# Side-chain swaps in a minibinder for an Asp23/Gls24 protein

An exposed β-strand poses a double chemical problem: its backbone needs hydrogen-bond partners, while nearby nonpolar side chains need shelter from water. Here a 75-residue minibinder meets such a site on an Asp23/Gls24 family envelope stress response protein.

Target sequence: MEFNNELGKVSINPVVVKTIVANVLRESYGVSGLANVSPKDGIYQLLGWDNSSKGVHVALKDNNIFIDLHIVVQYGIKISTVCENVIENVKYNVENLTGLKVKSVNVNVQGIKVEGN

Starting binder: MSKIELLSKRKNPDGSRTYRFRYRGFLYKAILYPDGHVLLFSLENFKARGYDLSLEDLLQAVIREFYRYIREEEQ

Backbone model:
């Protein structure tokens, strides 16, 4: 399935990709959420799941998708396993639902959440 | 023997406290909430520093040392 962006033909809105990714992450064991990262402003915050698509960065070039994520993980989990599963599941679901190739999924572990009482 | 180097501490309007600190050459921001949970952010790219600890070991050590710092400073 190929998509063309010639004069308003079928194209994939980056918001669709961001939504798919956010839903995958919401169901991912060990992921507490996505981080909003603005180093210039000194902003590092955990996004609520309703706003989590803001933490998904997507580039579309030549029918390829590039995804960059900043995640906050749960304390005490095996981070490497969480990241590997995120990469695999994000790639699978985005490719399956869009028909486009995911060229890269870059997962940055930006923080840890430690549950309180 | 590594200890946290506190850079700043601020009380937020929601009752949480934000600590900015350095630990073993890396910068962190920790938010301590009134219910006791902590949100820790790394402010630097770990791979650019060439460290030899796994990320999970490093971040867990940071959390443990942060809690030790809080206990000692609040006594």
């Amino acid at each position: 399935m190929e998509f063309n962006n010639e004069l308003g033909k079928v194209s994939i809105n980056p918001v669709v990709v961001k939504t798919i990714v956010a839903n995958v992450l919401r169901e991912s064991y060990g992921v507490s959420g996505l981080a909003n990262v603005s180093p210039k402003d000194g902003i590092y915050q955990l996004l609520g799941w309703d706003n989590s698509s803001k933490g998904v960065h997507v580039a579309l070039k030549d029918n390829n998708i590039f995804i960059d994520l900043h995640i906050v993980v749960q304390y005490g989990i095996k981070i490497s396993t969480v990241c590997e599963n995120v990469i695999e599941n994000v790639k699978y679901n985005v490719e399956n639902l869009t028909g486009l190739k995911v060229k890269s999924v870059n997962v940055n572990v930006q923080g840890i959440k430690v549950e309180g009482n | 023997m590594s200890k946290i180097e506190l850079l700043s501490k601020r009380k937020n309007p929601d009752g949480s406290r934000t600590y900015r600190f350095r630990y073993r050459g890396f910068l962190y921001k920790a938010i301590l909430y009134p219910d006791g949970h902590v949100l820790l952010f790394s402010l630097e790219n770990f791979k650019a520093r060439g460290y030899d600890l796994s990320l999970e070991d490093l971040l867990q050590a940071v959390i443990r040392e942060f809690y030790r710092y809080i206990r000692e400073e609040e006594q």

All structures and binding verdicts here are computed, not measured.

Initially, the binder's fourth strand pairs with target Gln110, Ile112 and Val114, and its first helix lies against Tyr75, Ile79 and that same target strand. Each variant carries one swap in the binder and is compared with the reference, the best design so far.

## p.Phe41Tyr

How does p.Phe41Tyr stack up against the reference?

Result: Far behind in predicted binding. Binder Phe41, on the pairing strand, nestles among target Tyr44, Gln45, Leu46 and Val72. Tyrosine yields no reliable pose, perhaps because its hydroxyl is poorly accommodated there.

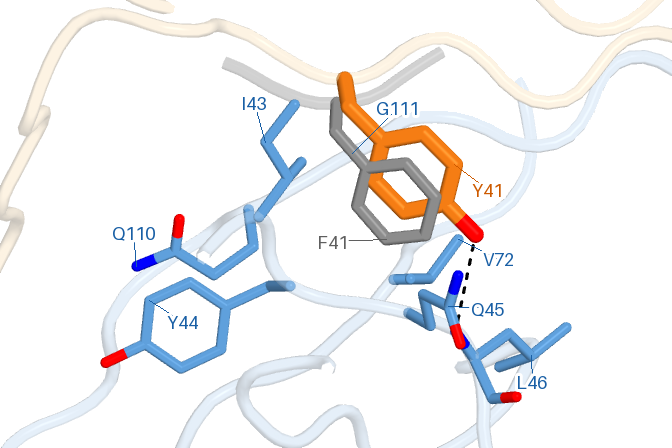
The p.Phe41Tyr swap, old side chain gray and new orange, with target residues including Tyr44, Leu46 and Val72 in blue. In every panel, a dashed line is a polar contact in that particular model; the text counts only contacts that most of the models share.

## p.Phe41Asn

Is the p.Phe41Asn variant a tighter or looser binder?

Result: Much looser, by prediction. No convincing complex forms. A small polar amide probably cannot replace the ring against target Leu46 and Val72.

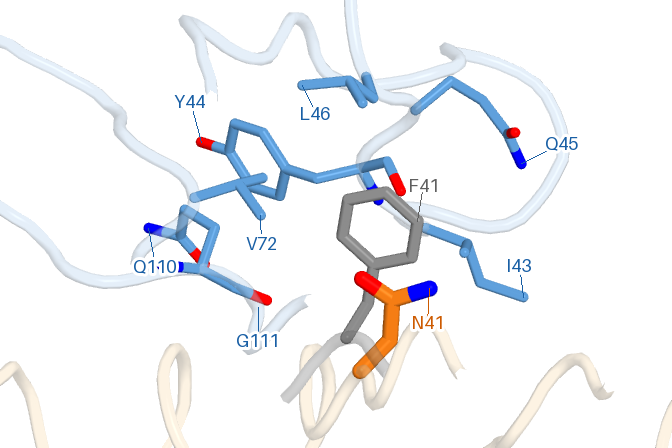
The p.Phe41Asn swap beside target Tyr44, Leu46 and Val72.

## p.Leu43Met

Does p.Leu43Met weaken binding?

Result: No, predicted binding looks unaffected. Either side chain in this binder loop rests against target Tyr44. Leucine stays.

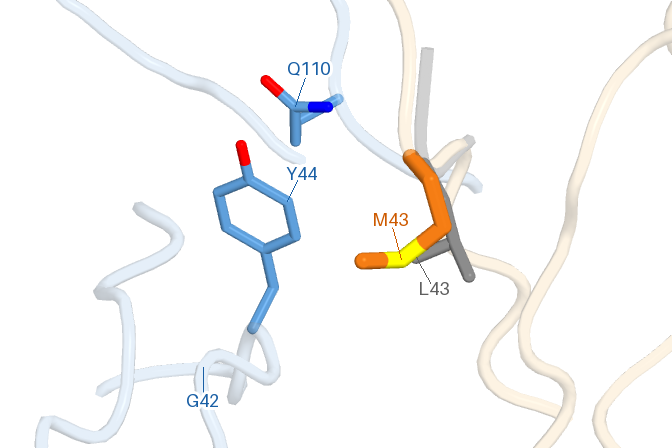
The p.Leu43Met swap with target Gly42, Tyr44 and Gln110.

## p.Asp35Glu

Where does p.Asp35Glu stand against the reference?

Result: Behind it in modelled binding. Binder loop residue Asp35 grazes target Gly116 and Asn117, while the longer glutamate grazes only Gly116. Such faint contacts leave the loss unexplained.

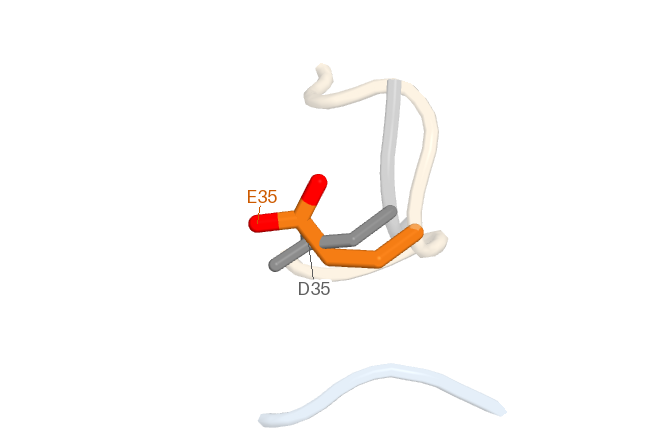
The p.Asp35Glu swap, with no target residue near enough to draw.

## p.Gln60Ile

Does p.Gln60Ile tighten or loosen binding?

Result: Neither; predicted affinity roughly matches the reference. Both side chains on the binder helix lean on target Tyr75, so extra hydrophobicity seems to buy nothing.

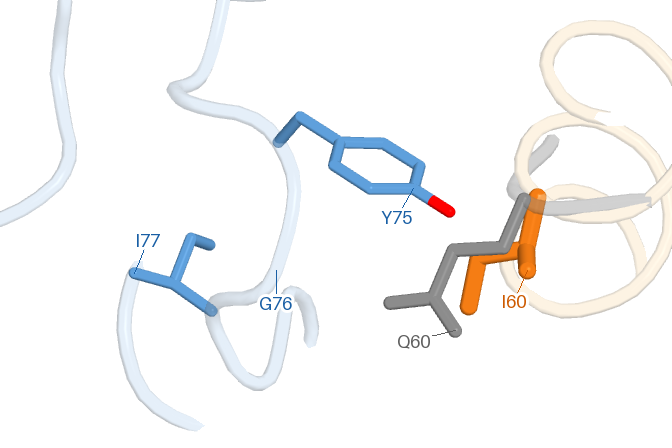
The p.Gln60Ile swap near target Tyr75, Gly76 and Ile77.

## p.Phe41Leu

Does p.Phe41Leu weaken binding?

Result: Yes, it is predicted to. Leucine only skims the four target residues that phenylalanine presses against, along with Gln110 and Gly111. Being nonpolar is apparently insufficient without the ring's size and shape.

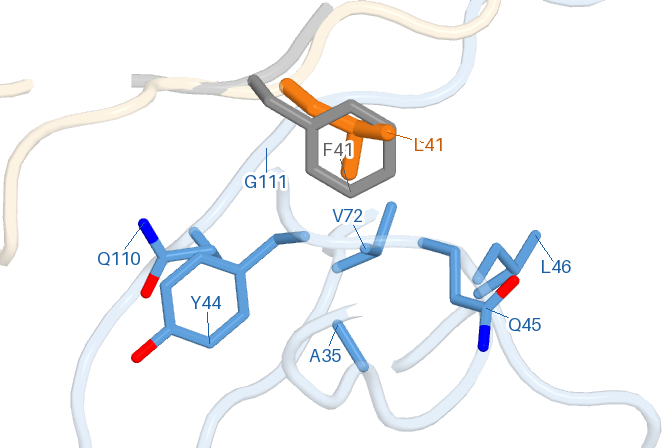
The p.Phe41Leu swap amid target Tyr44, Gln45, Leu46 and Val72.

## p.Leu40Asn

How does p.Leu40Asn compare with the reference?

Result: Far behind in computed binding. Binder Leu40 pairs backbone to backbone with target Ile112, whereas the variant has no dependable pose. Asparagine has the same backbone groups, so its polarity or weaker preference for strands may be responsible.

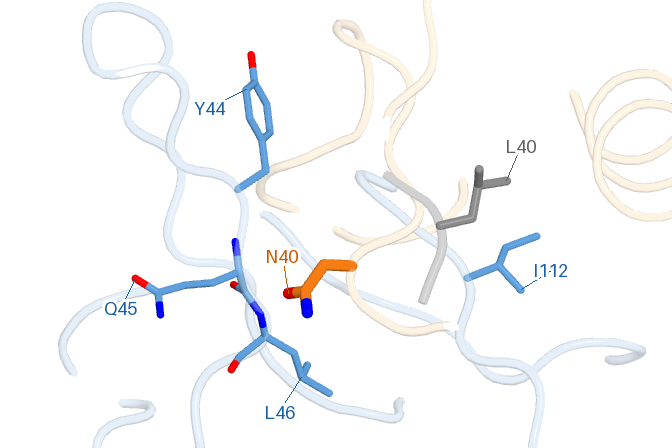
The p.Leu40Asn variant overlaid on the earlier pose, with target Tyr44, Gln45, Leu46 and Ile112.

## p.Phe41Gly

Is the p.Phe41Gly variant tighter or looser than the reference?

Result: Looser, by prediction. The ring that meets target Tyr44, Gln45, Leu46 and Val72 is gone, and the binder's placement becomes uncertain. Glycine probably leaves a cavity and a floppier strand.

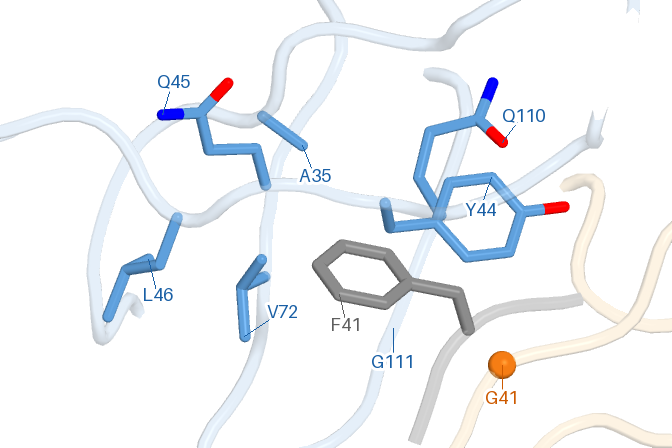
The p.Phe41Gly swap facing target Tyr44, Leu46 and Val72.

## p.Leu43Asp

Does p.Leu43Asp weaken binding?

Result: No, modelled binding holds about level. The binder loop residue loses steady contact with target Tyr44, while binder Phe41 picks up target Gly111. Leucine's contact seems dispensable, though the swap is not kept.

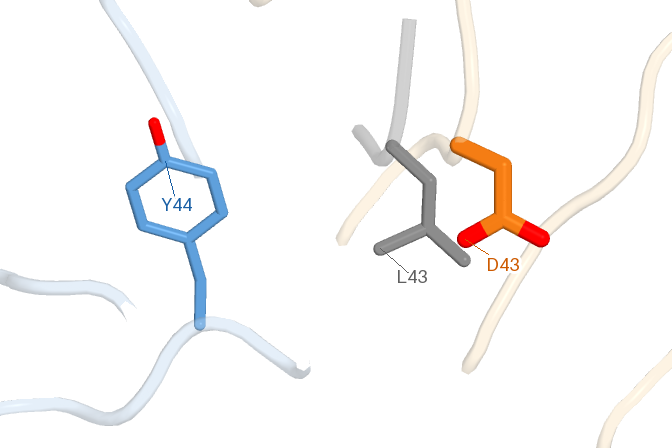
The p.Leu43Asp swap beside target Tyr44.

## p.Leu39Ala

How does p.Leu39Ala fare against the reference?

Result: It trails in predicted binding. Binder Leu39 reaches from the pairing strand to target Leu46 and Lys113. Alanine gives no trustworthy pose, plausibly because a methyl group cannot span that gap.

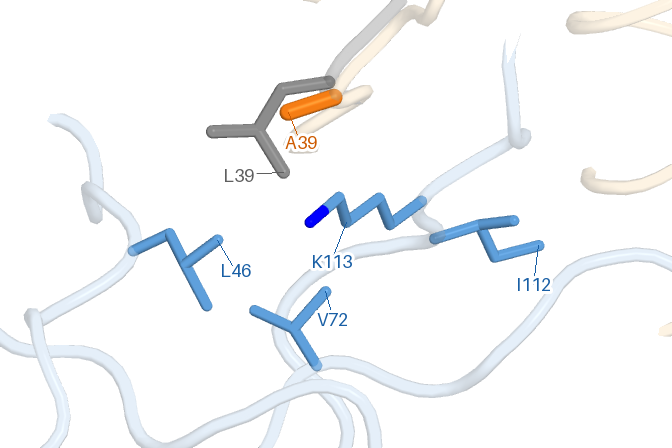
The p.Leu39Ala swap with target Leu46, Val72, Ile112 and Lys113.

## p.Glu56Gln

Does p.Glu56Gln make a tighter or looser binder?

Result: Tighter, by prediction, and it becomes the reference. On the binder helix, both residues lie against target Ile79 and hydrogen-bond to its backbone. The contacts do not explain the gain, but a neutral amide may cost less to withdraw from water than a carboxylate.

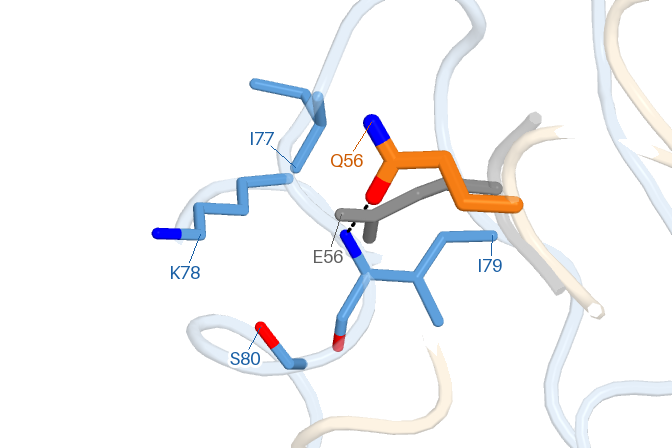
The p.Glu56Gln swap near target Ile77, Lys78, Ile79 and Ser80.

## p.Gln60Asn

Does p.Gln60Asn weaken binding?

Result: No, it strengthens predicted binding and joins Gln56 in the reference. The shorter side chain merely brushes target Tyr75, where glutamine sits against it. Since isoleucine keeps that contact without benefit, drawing back may relieve crowding.

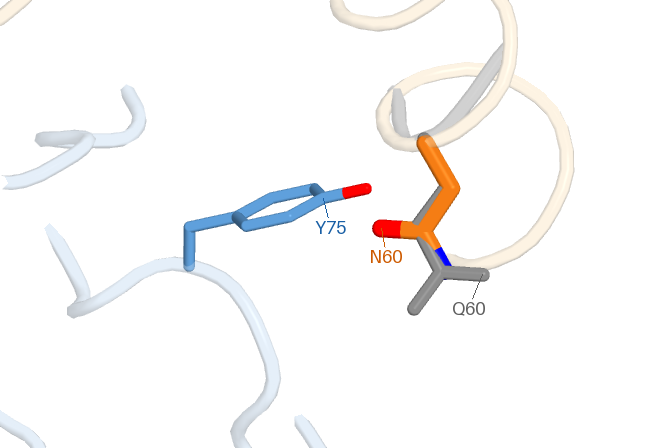
The p.Gln60Asn swap beside target Tyr75.

## p.His37Gly

How does p.His37Gly stack up against the reference?

Result: Ahead in computed binding, so it too is carried forward. Histidine on the pairing strand rests on target Glu115; glycine only skims Val114, Glu115 and Gly116.

Elsewhere, binder Asp35, Phe41 and Ile63 gain packing with target Gly116, Val72 and Ile112, respectively, while binder Lys29 and Leu39 lose theirs with Tyr44 and Lys113. Removing bulk may let the interface settle differently.

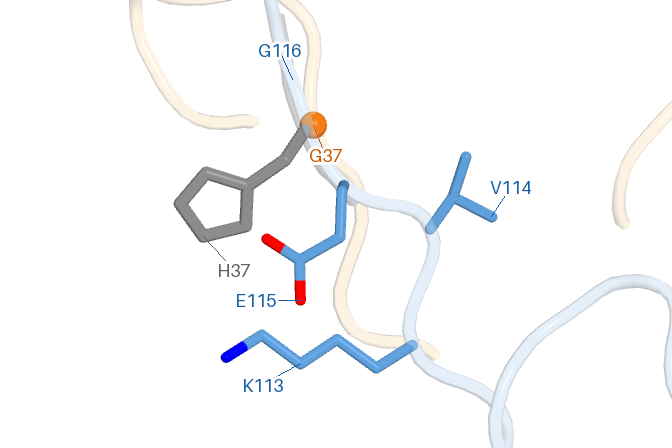
The p.His37Gly swap along target Lys113 through Gly116.

## p.Leu40His

Is the p.Leu40His variant a tighter or looser binder?

Result: Much looser, as modelled. The pose shifts, and binder position 40 trades its backbone pairing with target Ile112 for a hydrogen bond to Tyr44's backbone and contact with Gln45 and Leu46.

Binder Lys29 gives up its bond to target Tyr44 for a salt bridge with target Asp41 and contact with Ile43. Binder Asp35 switches backbone partners from Asn117 to Gly116. The new contacts apparently cannot repay the disturbed strand pairing.

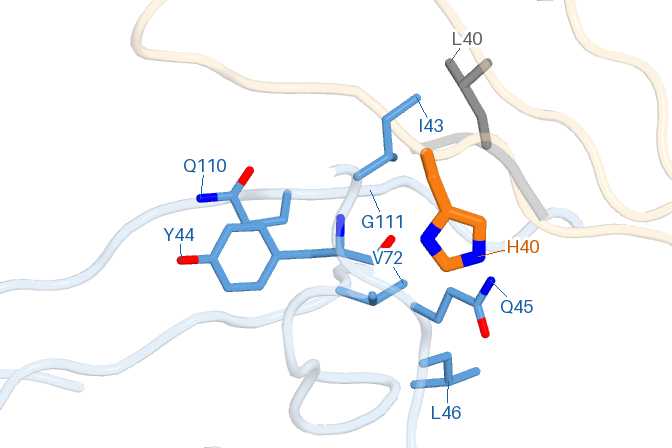
The p.Leu40His swap near target Tyr44, Gln45 and Leu46.

## p.Asp35Thr

Does p.Asp35Thr weaken binding?

Result: No, expected binding is about the same. Both residues contact target Gly116 and pair with Asn117 through the backbone, suggesting that the charge is unnecessary. Aspartate stays.

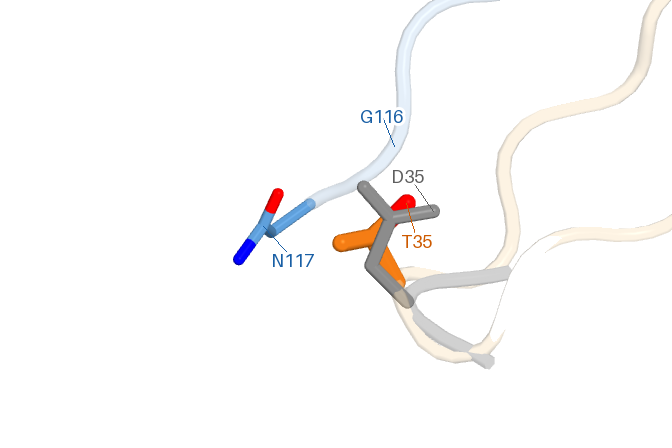
The p.Asp35Thr swap beside target Gly116 and Asn117.

## p.Lys47Ser

Where does p.Lys47Ser stand against the reference?

Result: Roughly level in predicted binding. Binder loop residue Lys47 lies against target Asn108, while serine just grazes Asn106, Val107 and Asn108. Lysine is retained, but its contact seems to contribute little.

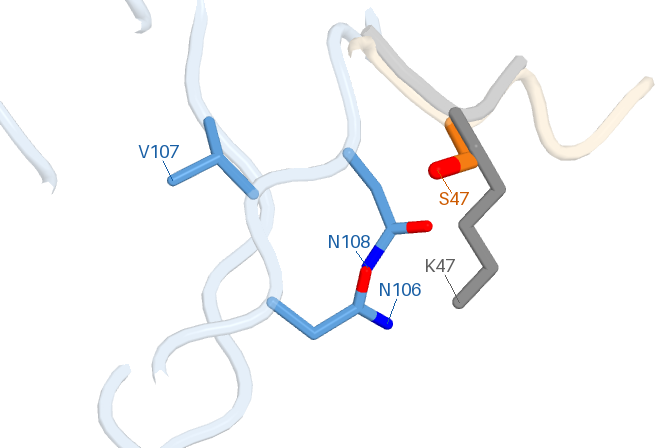
The p.Lys47Ser swap with target Asn106, Val107 and Asn108.

## p.Ile63Phe

Does p.Ile63Phe tighten or loosen binding?

Result: It loosens predicted binding greatly. Either residue on the binder helix meets target Tyr75, Ile112 and Val114. However, binder Val38 and Tyr67 both lose their packing against Val114, even as binder Leu39 gains Lys113 and Phe41 gains Gln110. The larger ring may wedge its neighbors away from the target.

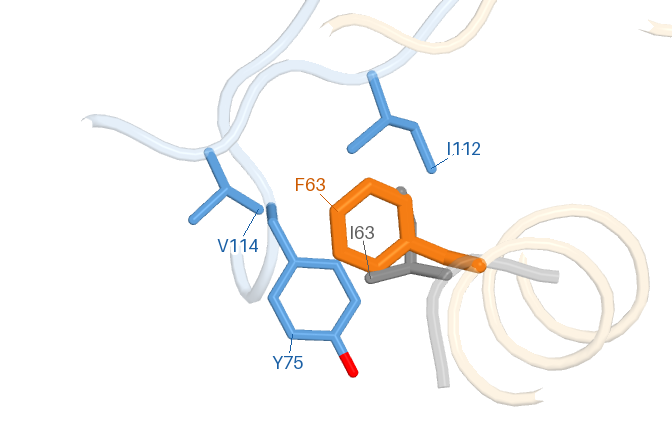
The p.Ile63Phe swap among target Tyr75, Ile112 and Val114.

## The resulting design

The best design combines p.Glu56Gln, p.Gln60Asn and p.His37Gly. Its interface is modelled with confidence, and its predicted binding is far better than at the start.

Final binder: MSKIELLSKRKNPDGSRTYRFRYRGFLYKAILYPDGGVLLFSLENFKARGYDLSLQDLLNAVIREFYRYIREEEQ

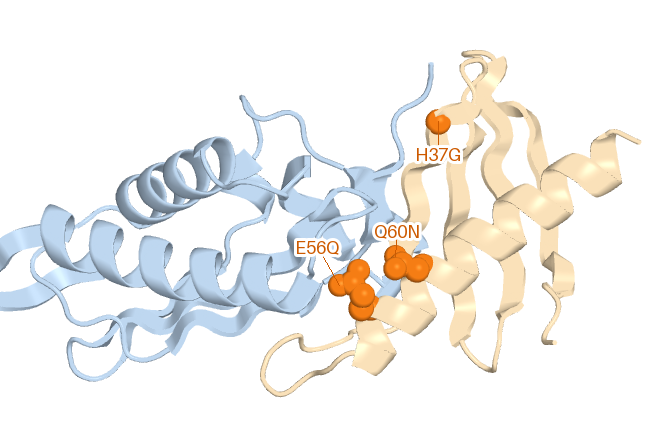
The final complex, target pale blue and binder pale orange, with changed side chains as orange spheres.

## What this target wants

The predictions favor a binder strand whose Val38, Leu40 and Ser42 pair with target Val114, Ile112 and Gln110. Leucine is preferred over alanine at binder position 39 and over polar asparagine or histidine at 40. At 41, phenylalanine beats every replacement tried, probably by fitting the patch around target Leu46 and Val72.

On the binder helix, they favor neutral Gln56 at the backbone of target Ile77 and Ile79, and isoleucine rather than a bulky ring at 63. Binder Leu59 and Tyr67 cover target Ile112 and Val114, although neither is tested.

At the margins, the predictions favor less bulk at binder positions 37 and 60, in the form of glycine and asparagine. Loop positions 43 and 47 tolerate the swaps tried, and 35 accepts threonine, though glutamate there sets back the starting design. Above all, they argue against swaps that disturb the strand pairing or the nonpolar packing on either side of it.